The target was a DUF2240 family protein.

Target sequence: MSDLELAVARAFQLRGKSRLNRTEFTFALAYELKWFTPEESKDVLDAALKQGLLKEEGGKLAPTFNVKGVVVPADFKPGMAILEKKSLFDRTLDLLASAGIDRATALEMIGKKQKEYGGLVTPEVAALIIAKEKKLNIEPYVDEAYRQVLEKKY

Starting minibinder sequence: SDEGDRELVFTNEEEDEDENSTLTVELKIKVDKDNNILKYILEVEYEEDGEKYYYKEEVDFDGKTPKAIQLVLLLMIKFFPDEDIKEFLKKQ

The two are predicted to dock like this:
């Protein structure tokens, strides 16, 4: 269950309601739970609507999943990272940057790697090969990439 | 048909004396005469303090799918040294 799903579930659990208006939802996040600023809470709401975790009818929000059965850990404290939609590729580039390989250089290295192997590797796989050659901790990135490829529809 | 099919086999073993553990990985890749990946078989054995844990998966592909190459490469990145990745790519 994603951190966004947990945040949505807790907001409804806290109020004990199956439907909330927009202000009730953002108020719960900003002032009752104190996880986000009021402005950030509006961004969380928009993300939840866009991702289909909430639906809005007649000025009221309702979750699209069973929030009553969700166990939210007592120490759960989300940050705005739950709204980031950085691709795995971009996060891999950030990993390379943390090792001193800036984005422009990384993109050049990726292109050379792809050319060397005649286009058999995607930019995503090339970036992971490079990170592995640099001895970076890539295992979580590889596991995520594997799941994405396995689930990809063509 | 099976005529001209080949099997590529990669093995890796990592020992950790401090944890008294050994990880053994074998990846078998079945390819046709044109080097299209037909299936892979992954076997992982982990032993710690004399206790063994085993995992096996086998995945079939329906021919010329970019998905097959990507999945195999990701397994190789996860479990095998860079030299094996280069060897695999040379044969493709």
């Amino acid at each position: 269950m994603s951190d966004l799903e947990l945040a949505v579930a807790r907001a409804f659990q806290l109020r004990g309601k199956s439907r909330l208006n927009r202000t009730e939802f953002t108020f719960a996040l900003a002032y009752e739970l104190k996880w986000f600023t009021p402005e950030e809470s509006k961004d969380v709401l928009d993300a939840a609507l866009k991702q289909g975790l909430l639906k809005e009818e007649g000025g009221k929000l309702a979750p699209t999943f069973n929030v009553k059965g969700v166990v939210v850990p007592a120490d759960f404290k989300p940050g705005m990272a739950i709204l980031e939609k950085k691709s795995l590729f971009d996060r891999t580039l950030d990993l390379l940057a943390s090792a001193g390989i800036d984005r422009a250089t990384a993109l050049e290295m990726i292109g050379k790697k792809q050319k060397e192997y005649g286009g058999l590797v995607t930019p995503e796989v090339a970036a992971l090969i490079i990170a592995k050659e640099k001895k970076l901790n890539i295992e979580p990135y590889v596991d995520e990439a594997y799941r994405q490829v396995l689930e990809k529809k063509y | 048909s099976d005529e001209g099919d080949r099997e590529l086999v990669f093995t890796n073993e990592e020992e950790d004396e401090d944890e008294n553990s050994t990880l053994t990985v074998e990846l078998k890749i079945k390819v046709d005469k044109d080097n299209n990946i037909l299936k892979y078989i992954l076997e992982v054995e982990y032993e710690e303090d004399g206790e063994k844990y085993y995992y096996k998966e086998e995945v079939d592909f329906d021919g010329k799918t970019p998905k097959a190459i990507q999945l195999v490469l990701l397994l190789m990145i996860k479990f095998f040294p860079d030299e094996d990745i280069k060897e695999f790519l040379k044969k493709q």

All structures and binding outcomes described here were computed predictions, and none was measured in an experiment.

## Mutant 1

At first look, Y40W+L73M+K78R seemed neutral for predicted binding, so the starting design remained the parent. W40 replaced a hydrogen bond to target Y146 with packing, and M73 only grazed target V125, where leucine had rested. R78 preserved the salt bridges to target E139 and D143, suggesting that either long, positive side chain suited this acidic patch.

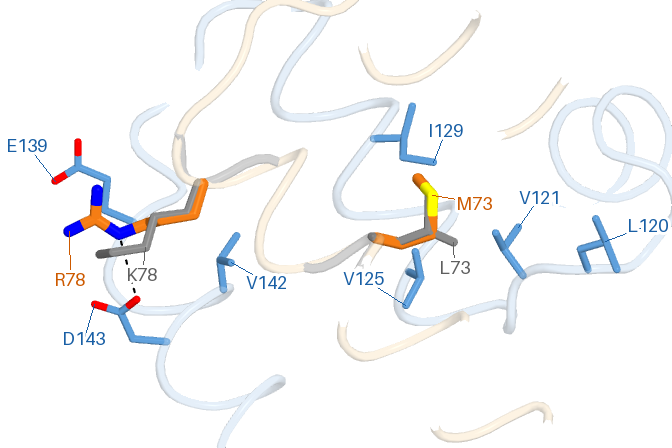
K78R and L73M near target V125, E139 and D143, with old side chains gray, new ones orange and target residues blue. Dashes in these pictures mark polar contacts in a single prediction; the description keeps to bonds found in a majority of the models.

## Mutant 2

There was reason to expect that Q70E+L74Y+K86A made binding far weaker. The binder could not be placed reliably, leaving its new contacts unknown. In the parent, Q70 lay against target T122 and V149, and L74 against target V142, A145 and Y146. A charge or a bulky phenol may have fitted this largely nonpolar surface poorly.

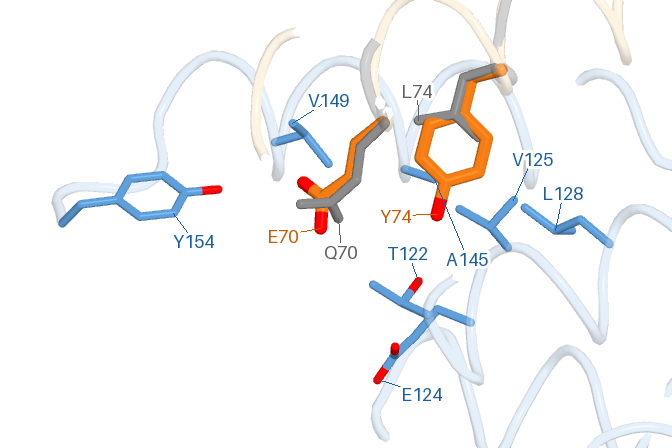
L74Y and Q70E laid onto the parent's pose, near target T122, A145 and V149.

## Mutant 3

The predicted effect of Q70M+I77W+L89M on binding was detrimental. M70 and W77 both reached additional hydrophobic target residues, but binder positions 77 and 80 lost their backbone hydrogen bonds to target K132. M89 kept target Y117 while giving up L120 and V121. The large indole may have displaced the end of the binder's first helix, although no swap was tested alone.

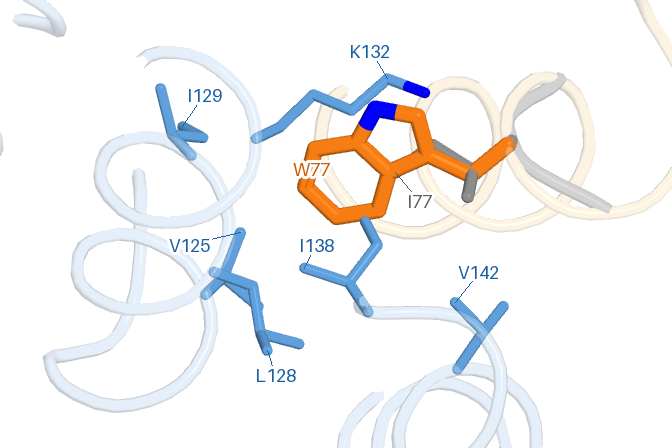
I77W near target L128, I129, K132 and I138, with the parent laid onto the new pose.

## Mutant 4

Q70N+L73A+K86E appeared to hurt modelled binding. N70 added hydrogen bonds to the target backbone at L120 and T122, while the small A73 nearly lost touch with target V125. E86, replacing a scarcely engaged lysine, formed a salt bridge with target K113 but sat near the target's acidic E116 and E133. That repulsion, with the lost backbone bond from binder I77 to target K132, may have outweighed the gains.

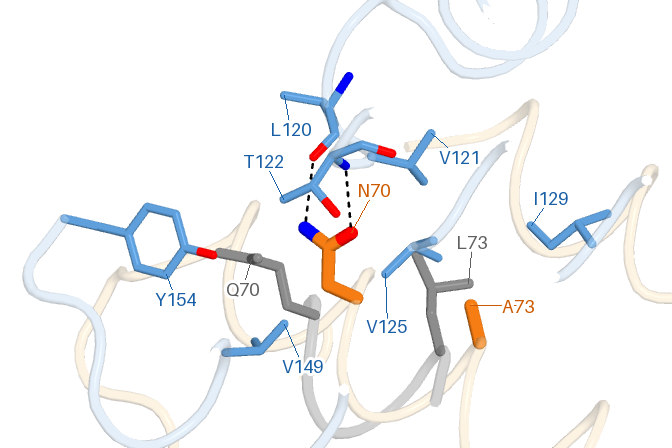
Q70N and L73A near target L120, T122 and V125.

## Mutant 5

Far weaker binding was to be expected from K67P+L73I+D82K, and no dependable arrangement of the complex emerged. The parent's K67 had lain along target V149, L150 and Y154 and hydrogen-bonded to the L150 backbone. Proline offered neither that reach nor a donor, which was one plausible cause.

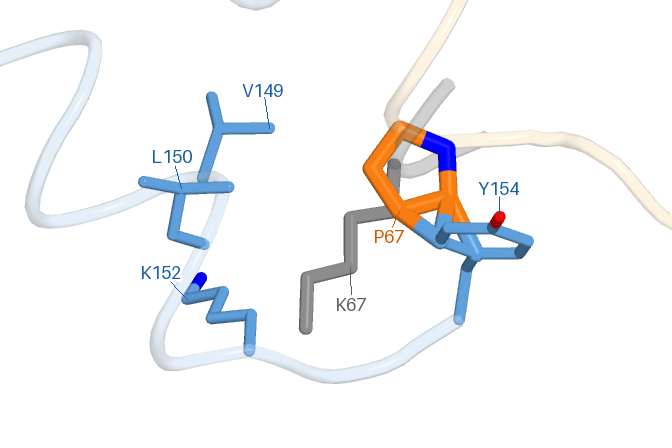
K67P near target V149, L150, K152 and Y154.

## Mutant 6

The computed effect of K67Y+L71T+L74V was strongly detrimental. Y67 bonded to the target backbone at V149 instead of L150. T71 lost target Y146 and L150, and V74 lost target V142. Shortening both leucines probably thinned the hydrophobic center of the interface, and new hydrogen bonds from binder Q70 did not compensate.

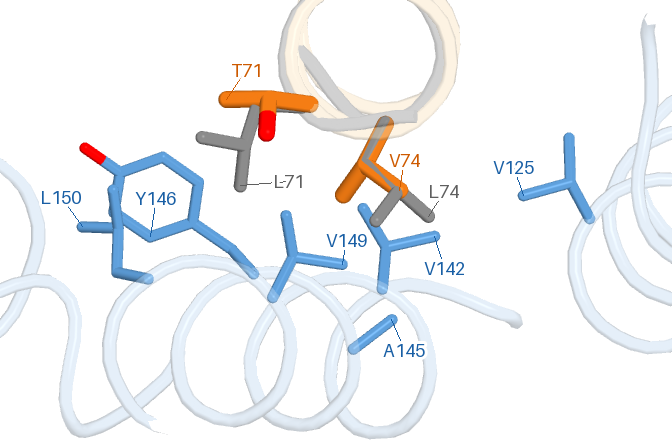
L74V and L71T near target V142, Y146, V149 and L150, with the parent laid onto the new pose.

## Mutant 7

On a quick reading, Y40W+E57L+D82G seemed to hurt predicted binding severely. Binder strand positions 40 and 57 both lost their hydrogen bonds to target Y146, and G82 let go of target K132. Since Y40W had been tolerated in mutant 1, suspicion fell on leaving Y146 without either polar partner, or on placing a flexible glycine in the binder's second helix.

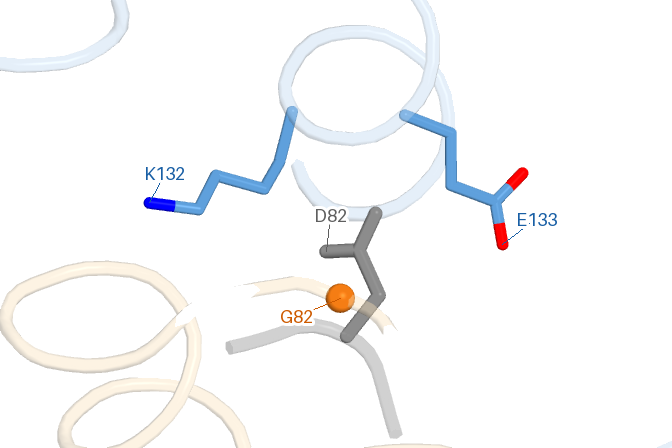
D82G near target K132 and E133.

## Mutant 8

There were grounds to expect that E57N+Q70F+K78W weakened binding greatly. The binder's position was too uncertain for contacts to be read. Tryptophan could not have kept K78's salt bridges to target E139 and D143, but the shorter N57 or the bulky F70 could also have been responsible.

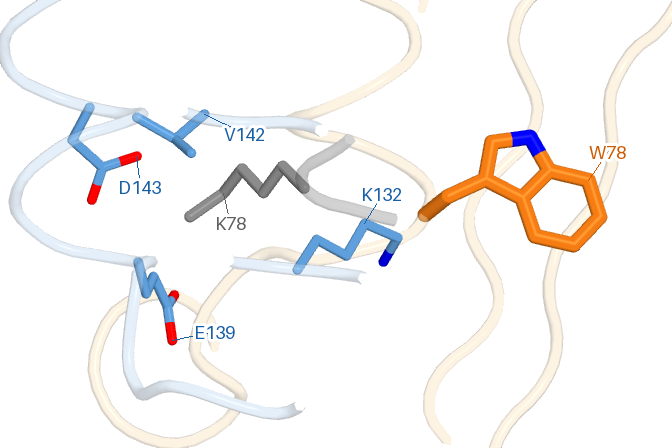
K78W laid onto the parent's pose, near target E139, V142 and D143.

## Mutant 9

The effect of Y40F+D82E+I85S on modelled binding was neutral. F40 leaned on target Y146 without tyrosine's hydrogen bond, suggesting that the hydroxyl was dispensable. E82 reached target K113 with a salt bridge and Y117 with a hydrogen bond, though it lay near the target's acidic E116 and E133. S85 gave up isoleucine's contact with target K132, perhaps cancelling the gains.

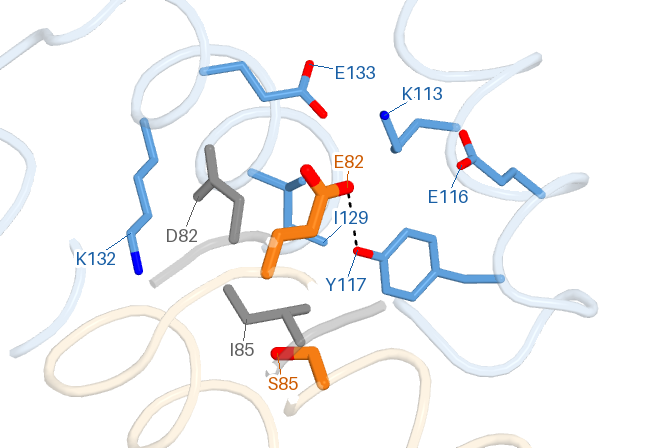
D82E and I85S near target K113, Y117, K132 and E133.

## Mutant 10

Q70N+L74V+D82K seemed to leave predicted binding about the same. N70 again bonded to the target backbone, and K82 removed the like-charge pairing with target E133, but binder E57 lost its bond to target Y146. V74 kept all of leucine's partners, which suggested that this swap alone did not explain mutant 6.

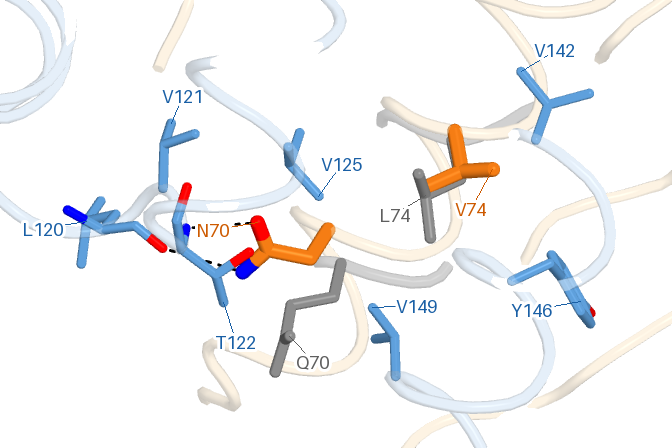
L74V and Q70N near target L120, T122, V142 and Y146.

## Mutant 11

There was reason to expect much weaker binding from E57K+I77F+K78T, so the starting design was still the parent. No trustworthy placement was found. The swaps reversed a charge beside target Y146, enlarged the residue facing target I129 and K132, and removed the lysine serving target E139 and D143. Any of these could have contributed.

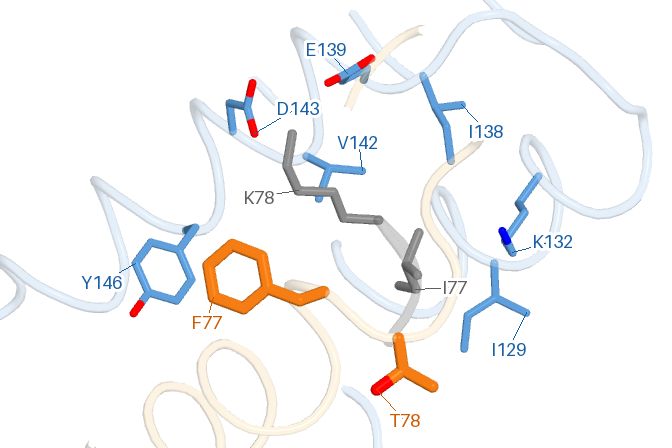
I77F and K78T laid onto the parent's pose, near target I129, K132, E139 and D143.

## Mutant 12

The predicted effect of V59K+Q70N+K91M was favorable, and this mutant became the parent. K59 reached target L150, which valine had not, while position 91 stayed off the interface. N70 kept glutamine's packing partners and hydrogen-bonded to the backbone of target L120 and T122. The shorter amide seemed to fit that loop, but it had also appeared in mutants 4 and 10 without a net gain, so the accompanying swaps probably mattered.

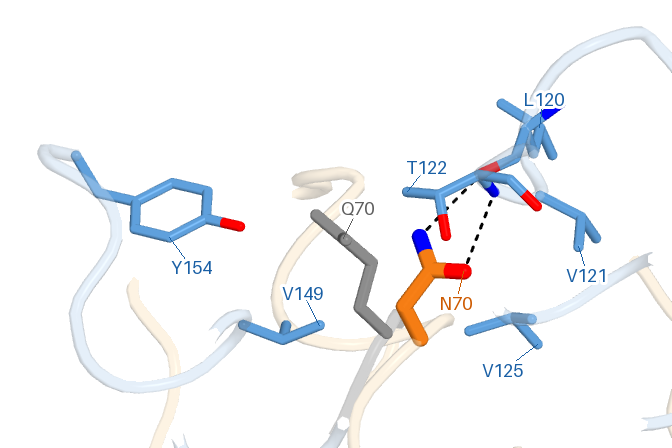
Q70N near target L120, T122, V125 and V149.

## Mutant 13

At first look, Y40F+D60E+P66N seemed to help computed binding, and all three swaps were carried forward. F40 lost the hydrogen bond to target Y146 and only brushed it, while binder E57 settled against that residue. Position 60 stayed clear of the target, and N66, like proline, merely skimmed target L120. The contacts did not explain the gain.

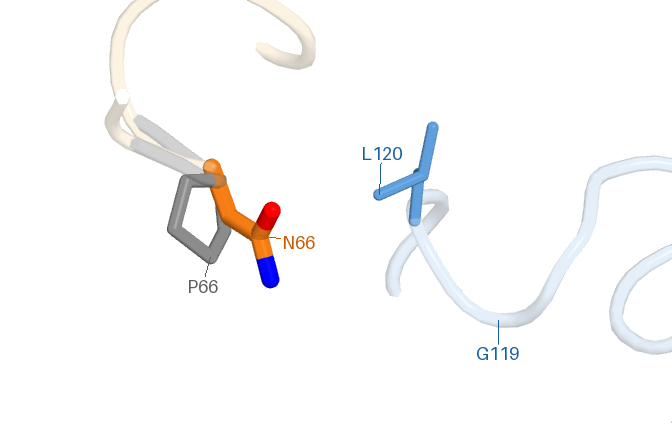
P66N near target G119 and L120.

## Mutant 14

E58D+N70M+L71I was expected to make binding weaker, and the parent was kept. Position 58 made no lasting contact before or after, and I71 retained leucine's partners. M70 still lay against target T122, V125 and V149 but lacked asparagine's hydrogen bonds to the target backbone, the likeliest source of the decline.

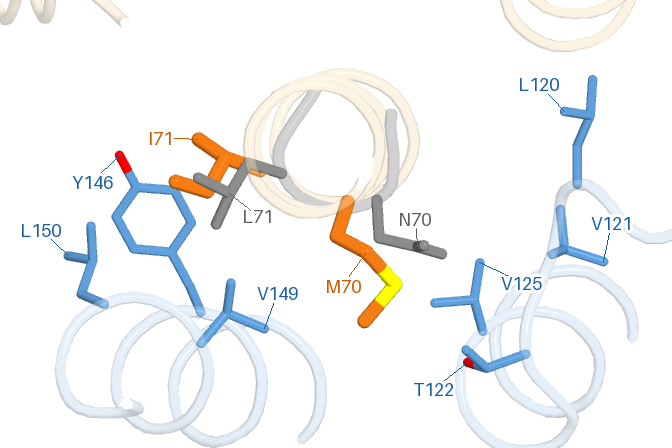
N70M and L71I near target L120, T122, Y146 and V149.

## Mutant 15

The effect of T65S+L73A+D82S on predicted binding was favorable, making this mutant the parent. Position 65 remained out of contact, A73 drew back from target V125, and S82 from target K132 and E133. Meanwhile binder N70 and L89 gained target V121, and binder I85 gained target I129. Smaller side chains may have let their neighbors settle closer, and removing an acid beside target E133 may have eased repulsion.

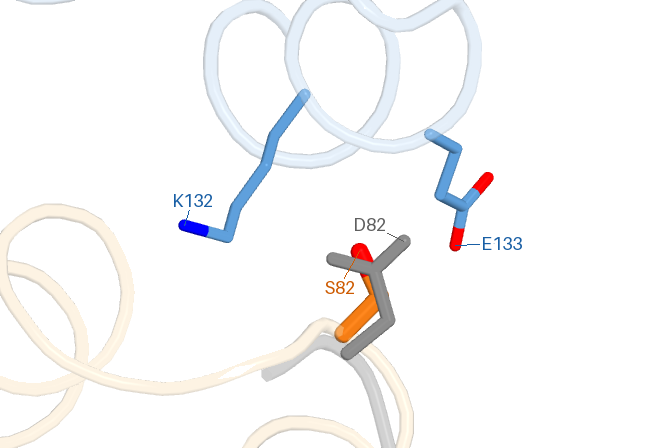
D82S near target K132 and E133.

## What the predictions favored

The best design was mutant 15, which carried Y40F+V59K+D60E+T65S+P66N+Q70N+L73A+D82S+K91M and was predicted to bind far better than the starting design.

Final sequence: SDEGDRELVFTNEEEDEDENSTLTVELKIKVDKDNNILKFILEVEYEEDGEKYYYKEEKEFDGKSNKAINLVALLMIKFFPSEDIKEFLKMQ

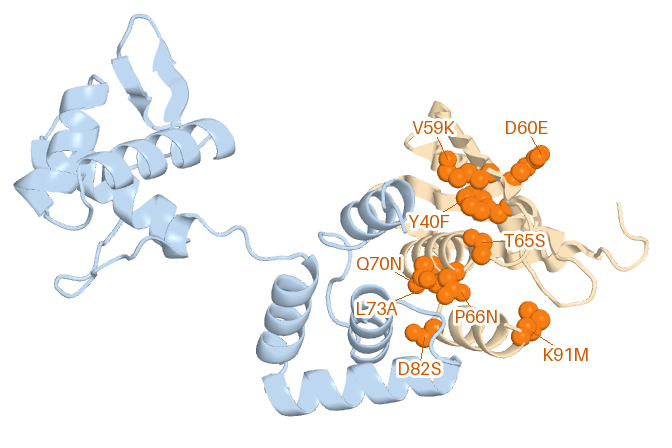
The whole final complex, with the target pale blue, the binder pale orange and side chains that differ from the start as orange spheres.

Because swaps always came in groups, each preference was an inference. The predictions favored an aliphatic face on the binder's first helix, with L71, L74 and L75 around target Y146 and its nonpolar neighbors, and I77 against target L128, I129 and I138. Binder I85 and L89 extended this surface to target Y117 and V121.

Around that core, they favored well-placed polar groups on the binder: asparagine at 70 for the target backbone at L120 and T122, lysine at 67 for the backbone of target L150, glutamate at 57 for target Y146, and a positive side chain at 78 for target D143. The best design also had lysine at 59 beside target L150, alanine at 73 and serine at 82.

The binder changes to avoid were those seen only alongside weaker predicted binding: aromatic rings at 74, 77 or 78, methionine, glutamate or phenylalanine at 70, glycine at 82, loss of the charge at 78, and replacement of E57, K67 or L71.